The starting design was a 66-residue minibinder that laid its first and third helices against strands and neighbouring loops of its target, (3S)-malyl-CoA thioesterase from Burkholderiales.

Target sequence: MPIRWGDMDAMGHVNNTVYFRYIESARIAWLEQLGALPDPAGASEGPVIVNAHCSFLKQLTYPGEIEVSTFAGAPGRSSIEVSHEIRLVGADGEAGALHAEGGAKMVWVDFKAEKSRPWPERLRALLPATGK

Starting design: SDYDPDGERFDRNMEIFKALYKAGKLDEAADVSAKHGLFQMTVRLARKRKDKDLFYKLMAAYMAMQ

This is the structural model for those sequences.
Amino acid sequence: MPIRWGDMDAMGHVNNTVYFRYIESARIAWLEQLGALPDPAGASEGPVIVNAHCSFLKQLTYPGEIEVSTFAGAPGRSSIEVSHEIRLVGADGEAGALHAEGGAKMVWVDFKAEKSRPWPERLRALLPATGK
Amino acid sequence: SDYDPDGERFDRNMEIFKALYKAGKLDEAADVSAKHGLFQMTVRLARKRKDKDLFYKLMAAYMAMQ
Repeated sequence: MPIRWGDMDAMGHVNNTVYFRYIESARIAWLEQLGALPDPAGASEGPVIVNAHCSFLKQLTYPGEIEVSTFAGAPGRSSIEVSHEIRLVGADGEAGALHAEGGAKMVWVDFKAEKSRPWPERLRALLPATGK
Repeated sequence: SDYDPDGERFDRNMEIFKALYKAGKLDEAADVSAKHGLFQMTVRLARKRKDKDLFYKLMAAYMAMQ
């Protein structure tokens, strides 16, 4: 994904808060690919973020391109931890140095009941196996 | 094998939020939401109930956590 001119602050680097938006975009894409992204207008259940973090290891500047990777852990009954890496895309078109790492914990919830629910079996089958 | 501490914590914290909200303690409710990761659910609740005061307090508490 491209770095945008407007992502930078007055110090000439991507603002730290924007790193969370890069990670959010990758997490949404991952949820969509999994078929877990709820329709905002009608979904009865879906994942919610209960915490997130990011370590800002190296600065990013416009112009540039980044690759944001998402790695899923084994799910619990209602929860999952995901991790993310932000890498600058090099001149060879390959992801290079690690610029940030992050993670999030999500809980599957029933929006009407406002309570946690088990991950649907279809989605659980697509996620990493639960540890022993 | 049904151990679910994150789901149980979410449910417990939602009950605390709802009790504070029912008591009219919007600042405390928003603080609980921000500290315990309830933002997405509680924003949906504020939108559903069209409660602008709760919505803005949730936004303020979330931004203060950044």

All structures and binding effects here were computed from modelled interfaces, not measured.

On the binder's first helix, Phe10 sat among the target's Val48, Val50, Val107, Val109 and Lys115. On the third, Gln40, Met41, Arg44 and Leu45 covered the target's surface around Val48, Phe111 and Glu114. The binder's Asp4, Asp6 and Lys18 formed salt bridges with target Arg77, Lys105 and Glu114, respectively.

The first design changed Gly7 to Asp and Phe10 to Tyr. The glycine's backbone had hydrogen-bonded to target Ser116, and the phenylalanine had covered the valine patch. Predicted binding was far weaker, and no reliable pose emerged. Added bulk or polarity at either site may have disturbed the fit.

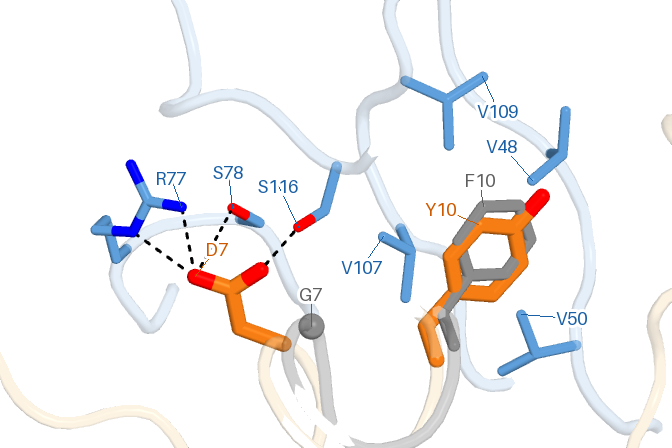
Gly7 to Asp and Phe10 to Tyr near target Val48, Val50 and Ser116, with old side chains gray, new ones orange and target residues blue. Only one of the repeated predictions is pictured each time, with dashes for its possible hydrogen bonds; only those that persist from model to model count as bonds in the text.

Again from the start, Lys18 to Phe replaced the partner of target Glu114, and Gln40 to Leu replaced a residue that touched target Val48 and hydrogen-bonded to Ile49's backbone. This design was predicted to bind much more weakly. Its placement was uncertain, perhaps because neither hydrophobic side chain could supply those polar interactions.

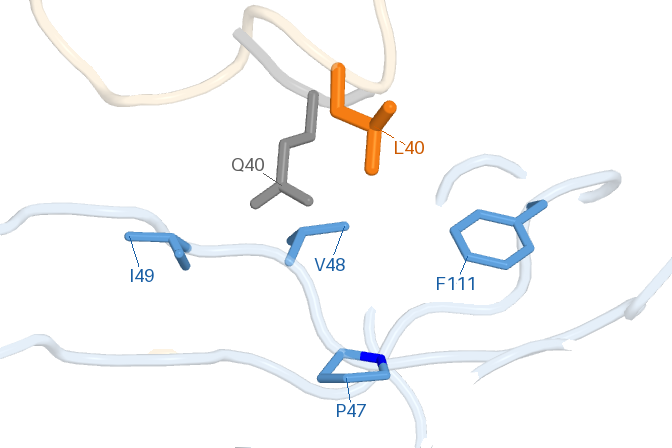
Gln40 to Leu beside target Val48, Ile49 and Phe111.

Next, Gln40 to Glu was paired with Arg44 to Ile, where the arginine had lain against target Phe111. The pair was predicted to bind more tightly and became the working design. Glu40 kept the backbone hydrogen bond and touched both Val48 and Ile49 of the target, while binder Arg49 gained a salt bridge to target Glu114. Ile44 stayed on the aromatic ring, which plausibly suited a nonpolar neighbour.

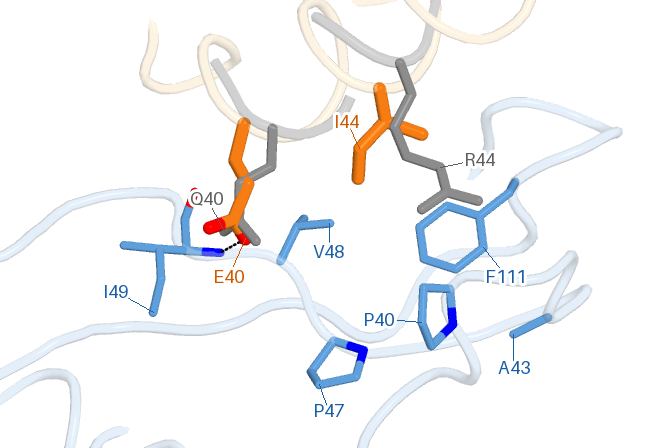
Gln40 to Glu and Arg44 to Ile with target Val48, Ile49 and Phe111.

Ile44 to Arg then undid the change at target Phe111, alongside Lys35 to Arg at a second-helix site without steady target contact. Predicted binding weakened. Arg35 stayed clear and Arg44 still met the ring, but binder Arg49 lost its salt bridge, suggesting that isoleucine better suited this region.

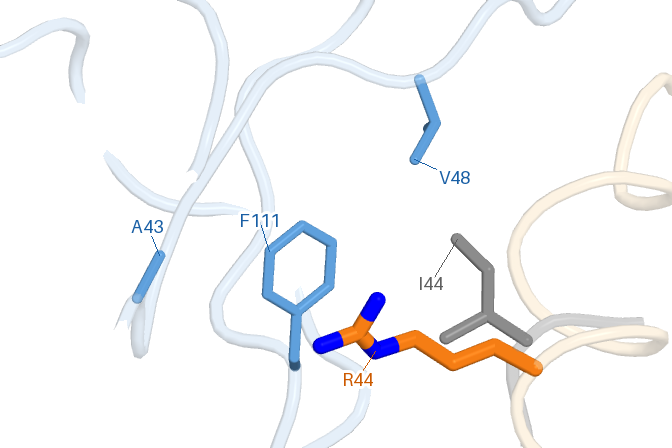
Ile44 to Arg near target Ala43, Val48 and Phe111.

Asp6 to Ala and Phe10 to Leu altered the residue bonded to target Ser79 and Lys105 and the ring on the valine patch. The design was expected to bind far more weakly and had no dependable pose. Losing a salt bridge, shrinking the hydrophobic cover, or both could have been responsible.

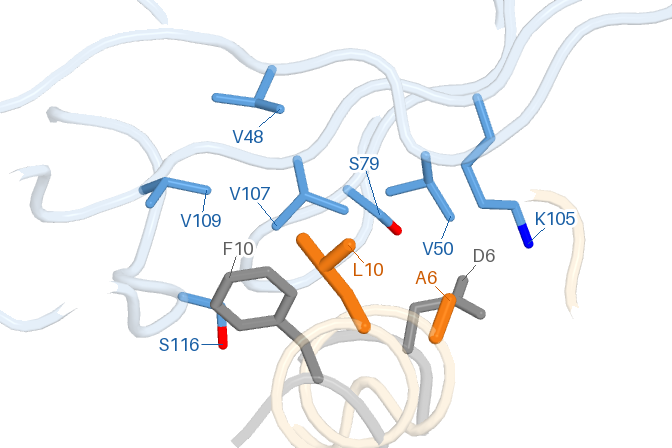
Asp6 to Ala and Phe10 to Leu with target Val48, Val50, Ser79 and Lys105.

Glu40 to Thr and Ile44 to Tyr revisited the residues facing target Val48, Ile49 and Phe111. Modelled binding fell sharply. Tyr44 still met Phe111, but Thr40 touched only Val48, probably being too short to reach Ile49's backbone. The binder also lost Arg49's salt bridge, and its Arg9 came near the like-charged target Lys105.

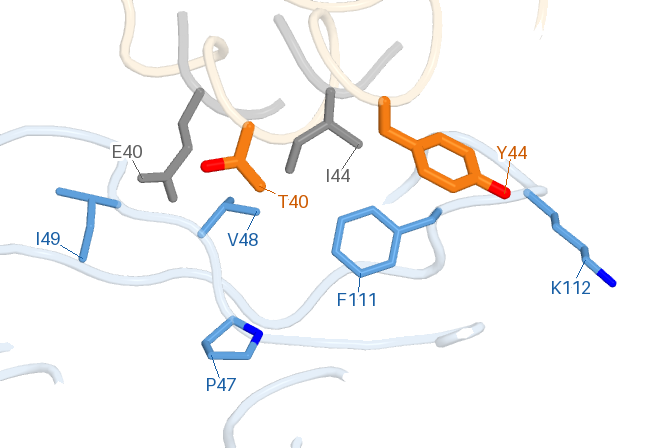
Glu40 to Thr and Ile44 to Tyr beside target Val48, Ile49 and Phe111.

Another design made Asp4 to Glu and Gly7 to Tyr. The aspartate, in the opening loop, had bonded to target Arg77 and Ser78, and the glycine to target Ser116. Much weaker binding was predicted. Glu4 held no steady contact while Tyr7 leaned on Arg77, so the ring may have displaced the loop, or the longer acid fitted poorly.

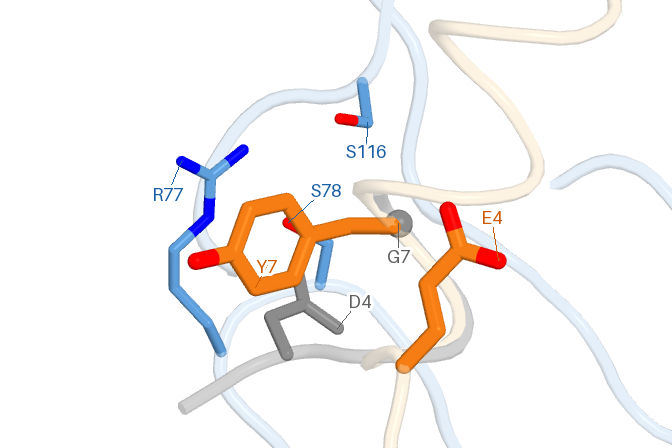
Asp4 to Glu and Gly7 to Tyr near target Arg77, Ser78 and Ser116, with the old binder overlaid on the new pose.

Asp4 to Val and Glu40 to Thr exchanged the acids that held target Arg77 and Ile49. This design was predicted to bind far more weakly and could not be placed with confidence. Short, branched side chains presumably could not reproduce those polar anchors.

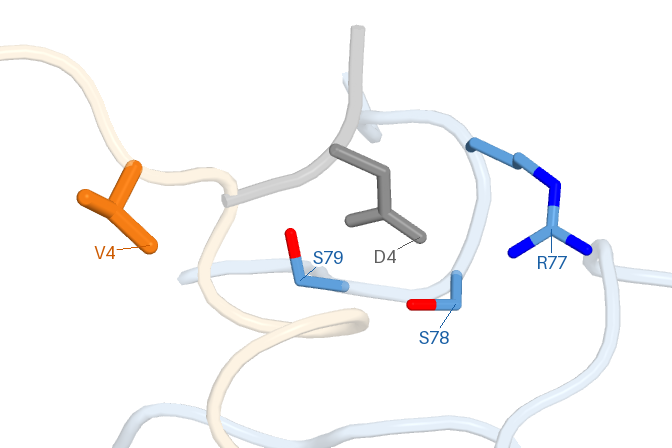
Asp4 to Val near target Arg77, Ser78 and Ser79, overlaid on the earlier pose.

Asp6 to Ser, at the salt bridge with target Lys105, came with Glu40 to Arg, opposite target Val48 and Ile49. Computed binding dropped steeply, leaving no trustworthy pose. Removing two acids and adding a base may have suited this lysine- and arginine-bearing surface poorly.

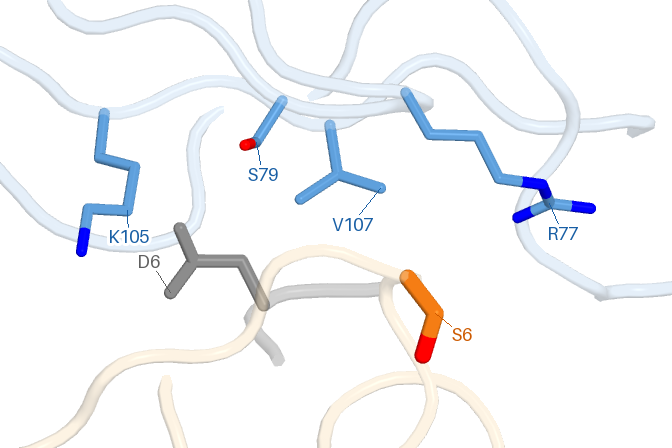
Asp6 to Ser near target Ser79 and Lys105, overlaid on the earlier pose.

Gly37 to Leu enlarged a loop residue that had grazed target Ile49 and Val50, while Arg49 to Phe replaced a partner of target Glu114. The prediction was for much weaker binding. Leu37 reached target Val50 and Asn51, but Phe49 held nothing steadily. The lost salt bridge or the loss of glycine's flexibility may have outweighed the new packing.

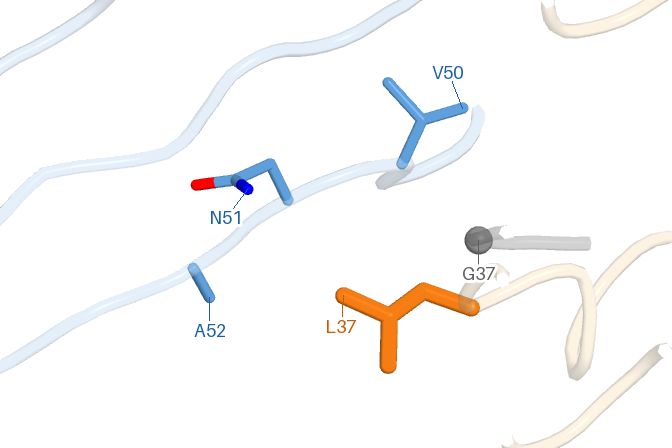
Gly37 to Leu beside target Val50, Asn51 and Ala52.

Glu40 to Leu and Arg49 to Asn changed the residues bonded to the target's Ile49 backbone and Glu114. The design was predicted to bind far more weakly. Leu40 rested against target Val48 and Phe111, but both polar links vanished and binder Phe10 left target Val50. Hydrophobic contact apparently could not compensate.

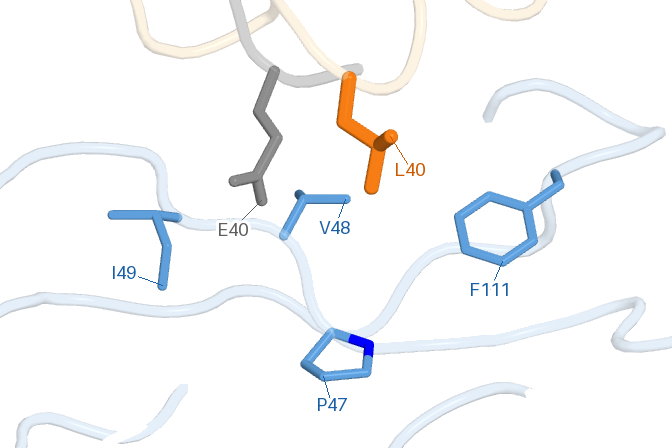
Glu40 to Leu with target Val48, Ile49 and Phe111.

Asp4 to Asn and Arg49 to Lys were conservative changes at the salt bridges with target Arg77 and Glu114. Predicted binding was much weaker, with no convincing pose. The aspartate's charge, the arginine's reach, or both may have mattered.

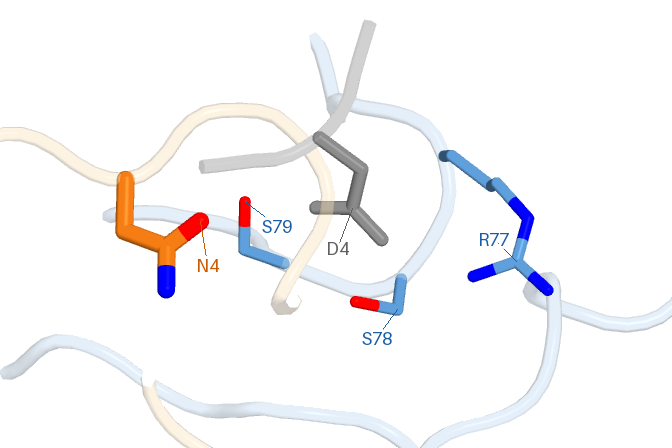
Asp4 to Asn near target Arg77, Ser78 and Ser79, overlaid on the earlier pose.

Gly7 to Ala added a methyl group beside target Ser116, and Val32 to Phe altered a second-helix residue with no steady target contact. Predicted to bind more tightly, this became the working design. Ala7 only brushed target Arg77, Ser78 and Ser116, Phe32 stayed off the interface, and binder Asp4 and Asp6 lost hydrogen bonds to target serines. The contacts did not explain the gain.

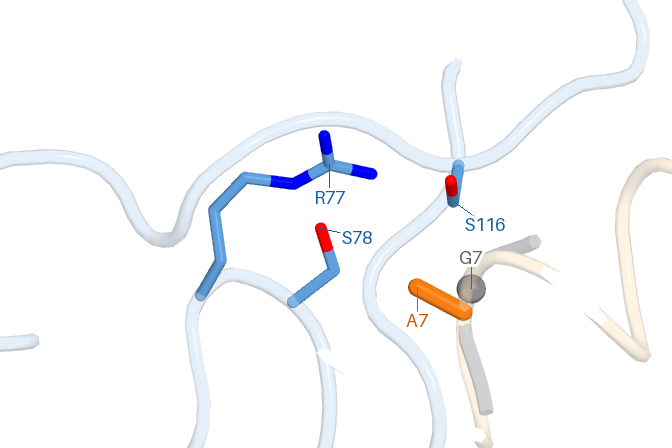
Gly7 to Ala beside target Arg77, Ser78 and Ser116.

Ile44 to Val and Leu45 to Glu changed the residues lying against target Phe111 and Glu114. Expected binding weakened greatly. Val44 lost steady contact, Glu45 sat close to the target's glutamate, and binder Arg49 lost its salt bridge. Charge repulsion and reduced packing were both plausible causes.

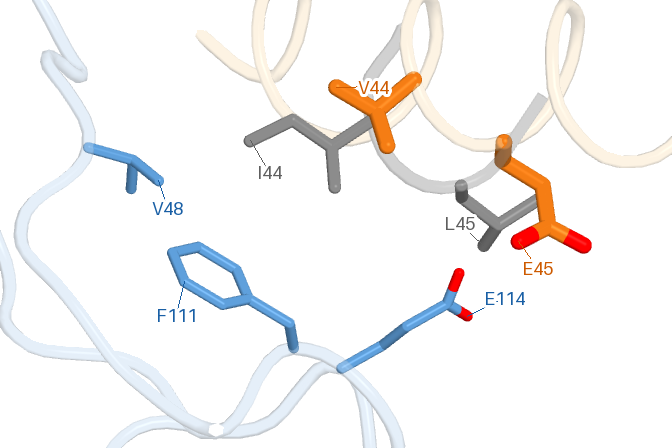
Ile44 to Val and Leu45 to Glu with target Phe111 and Glu114.

Glu8 to Asp and Lys48 to Arg followed. The glutamate had made no lasting contact, and the lysine had only skimmed target Phe111 and Lys112. The design was predicted to bind more tightly, and both changes were carried forward. Asp8 formed a salt bridge with target Arg77, while Arg48 lay against target Gly42 and Phe111 and hydrogen-bonded to Ala43's backbone. Either may have helped by securing an edge of the interface.

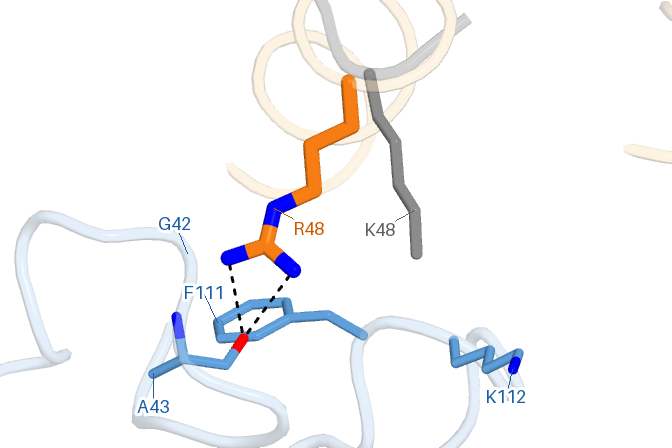
Lys48 to Arg near target Gly42, Ala43 and Phe111.

Phe10 to Tyr, on the valine patch, was then combined with Leu45 to Tyr, against target Glu114. Weaker binding was predicted. Tyr45 kept its neighbour, but Tyr10 lost target Val107 and Lys115, and binder Arg48 shifted from target Ala43 toward Glu114. A hydroxyl may have been unwelcome among the valines.

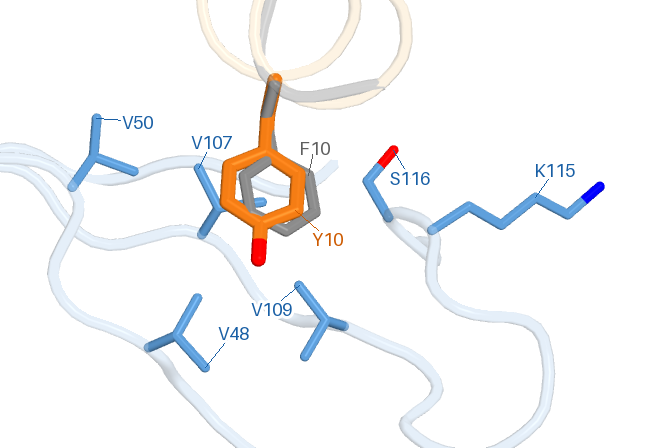
Phe10 to Tyr among target Val48, Val50, Val107 and Val109.

Met41 to Asn replaced a side chain spanning target Val48, Phe111 and Glu114, and Arg49 to Gln neutralized a partner of that glutamate. This design was expected to bind much more weakly. Asn41 made only glancing contacts and Gln49 no steady ones, so lost packing and charge pairing probably both contributed.

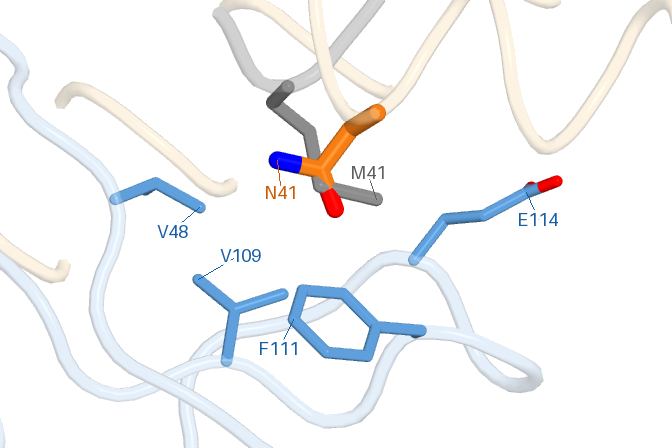
Met41 to Asn with target Val48, Val109, Phe111 and Glu114.

Met41 to Tyr put a ring at the same site, while Lys18 to Asn changed target Glu114's other salt-bridge partner. Modelled binding was far weaker. Tyr41 added contact with target Val109 and a hydrogen bond to Phe111's backbone, but binder Ile44 lost that phenylalanine, and Asn18 offered Glu114 only a hydrogen bond. Crowding or the missing charge may have outweighed the additions.

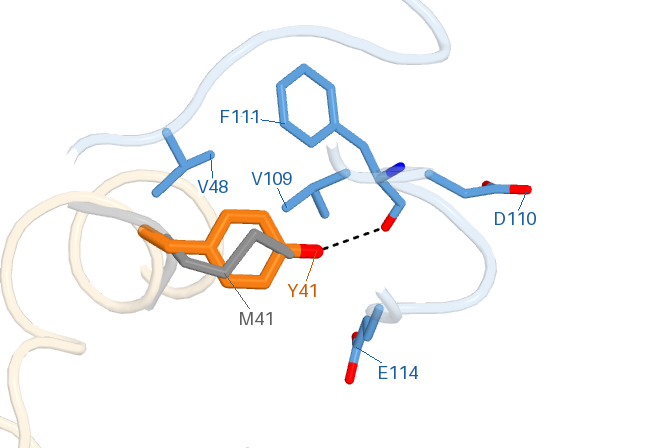
Met41 to Tyr beside target Val48, Val109, Phe111 and Glu114.

Ala7 to Lys and Ile44 to Trp enlarged residues that had lightly touched the target around Ser78 and Ser116 and rested on its Phe111, respectively. The design was predicted to bind far more weakly. Lys7 hydrogen-bonded to Ser116 and Trp44 stayed on Phe111, but binder Asp2, Asp4 and Asp8 each lost a contact with target Arg77. The lysine's bulk or charge may have disrupted that cluster.

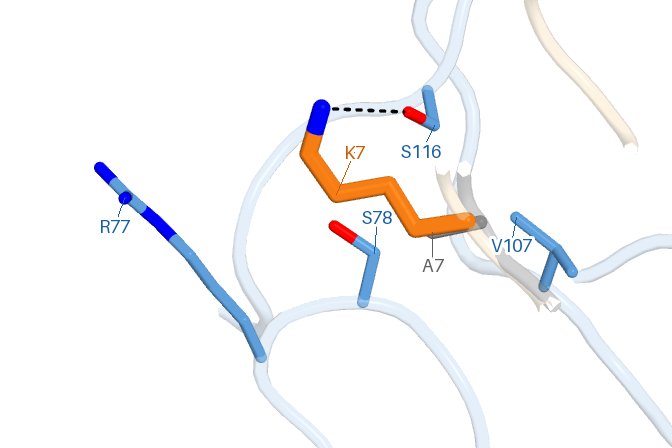
Ala7 to Lys near target Arg77, Ser78 and Ser116.

The best design overall carried Gly7 to Ala, Glu8 to Asp, Val32 to Phe, Gln40 to Glu, Arg44 to Ile and Lys48 to Arg. It had a confidently modelled interface and was predicted to bind far more tightly than the start.

Final design: SDYDPDADRFDRNMEIFKALYKAGKLDEAADFSAKHGLFEMTVILARRRKDKDLFYKLMAAYMAMQ

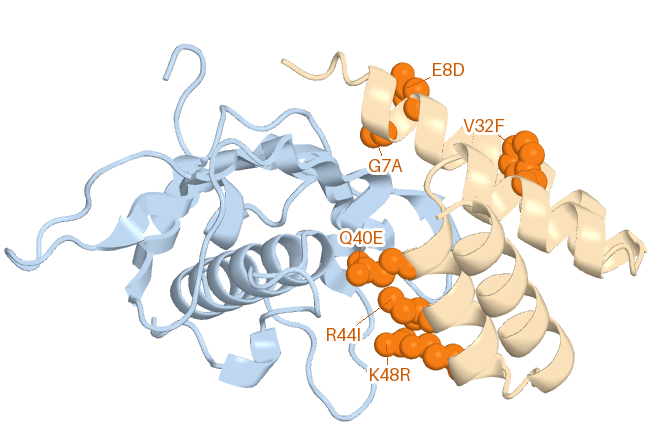
The final complex, with the target pale blue, the binder pale orange and changed side chains as orange spheres.

Because changes came in pairs, preferences at single positions remained inferences. The predictions favored a hydrophobic centre on the binder: Phe10 on the target's valines, with Met41, Ile44 and Leu45 around target Phe111 and Glu114. Around it they favored aspartates at binder positions 4, 6 and 8 facing target Arg77 and Lys105, and Lys18 and Arg49 facing target Glu114. Binder Glu40, Arg48 and the unvaried Asp11 supplied hydrogen bonds to the target's backbone, and position 7 did best when small.

The predictions disfavored designs that gave up those salt bridges, put bulk at position 7, made positions 10 or 41 more polar, or set an acid beside target Glu114. Extra packing did not rescue designs that had lost a polar anchor.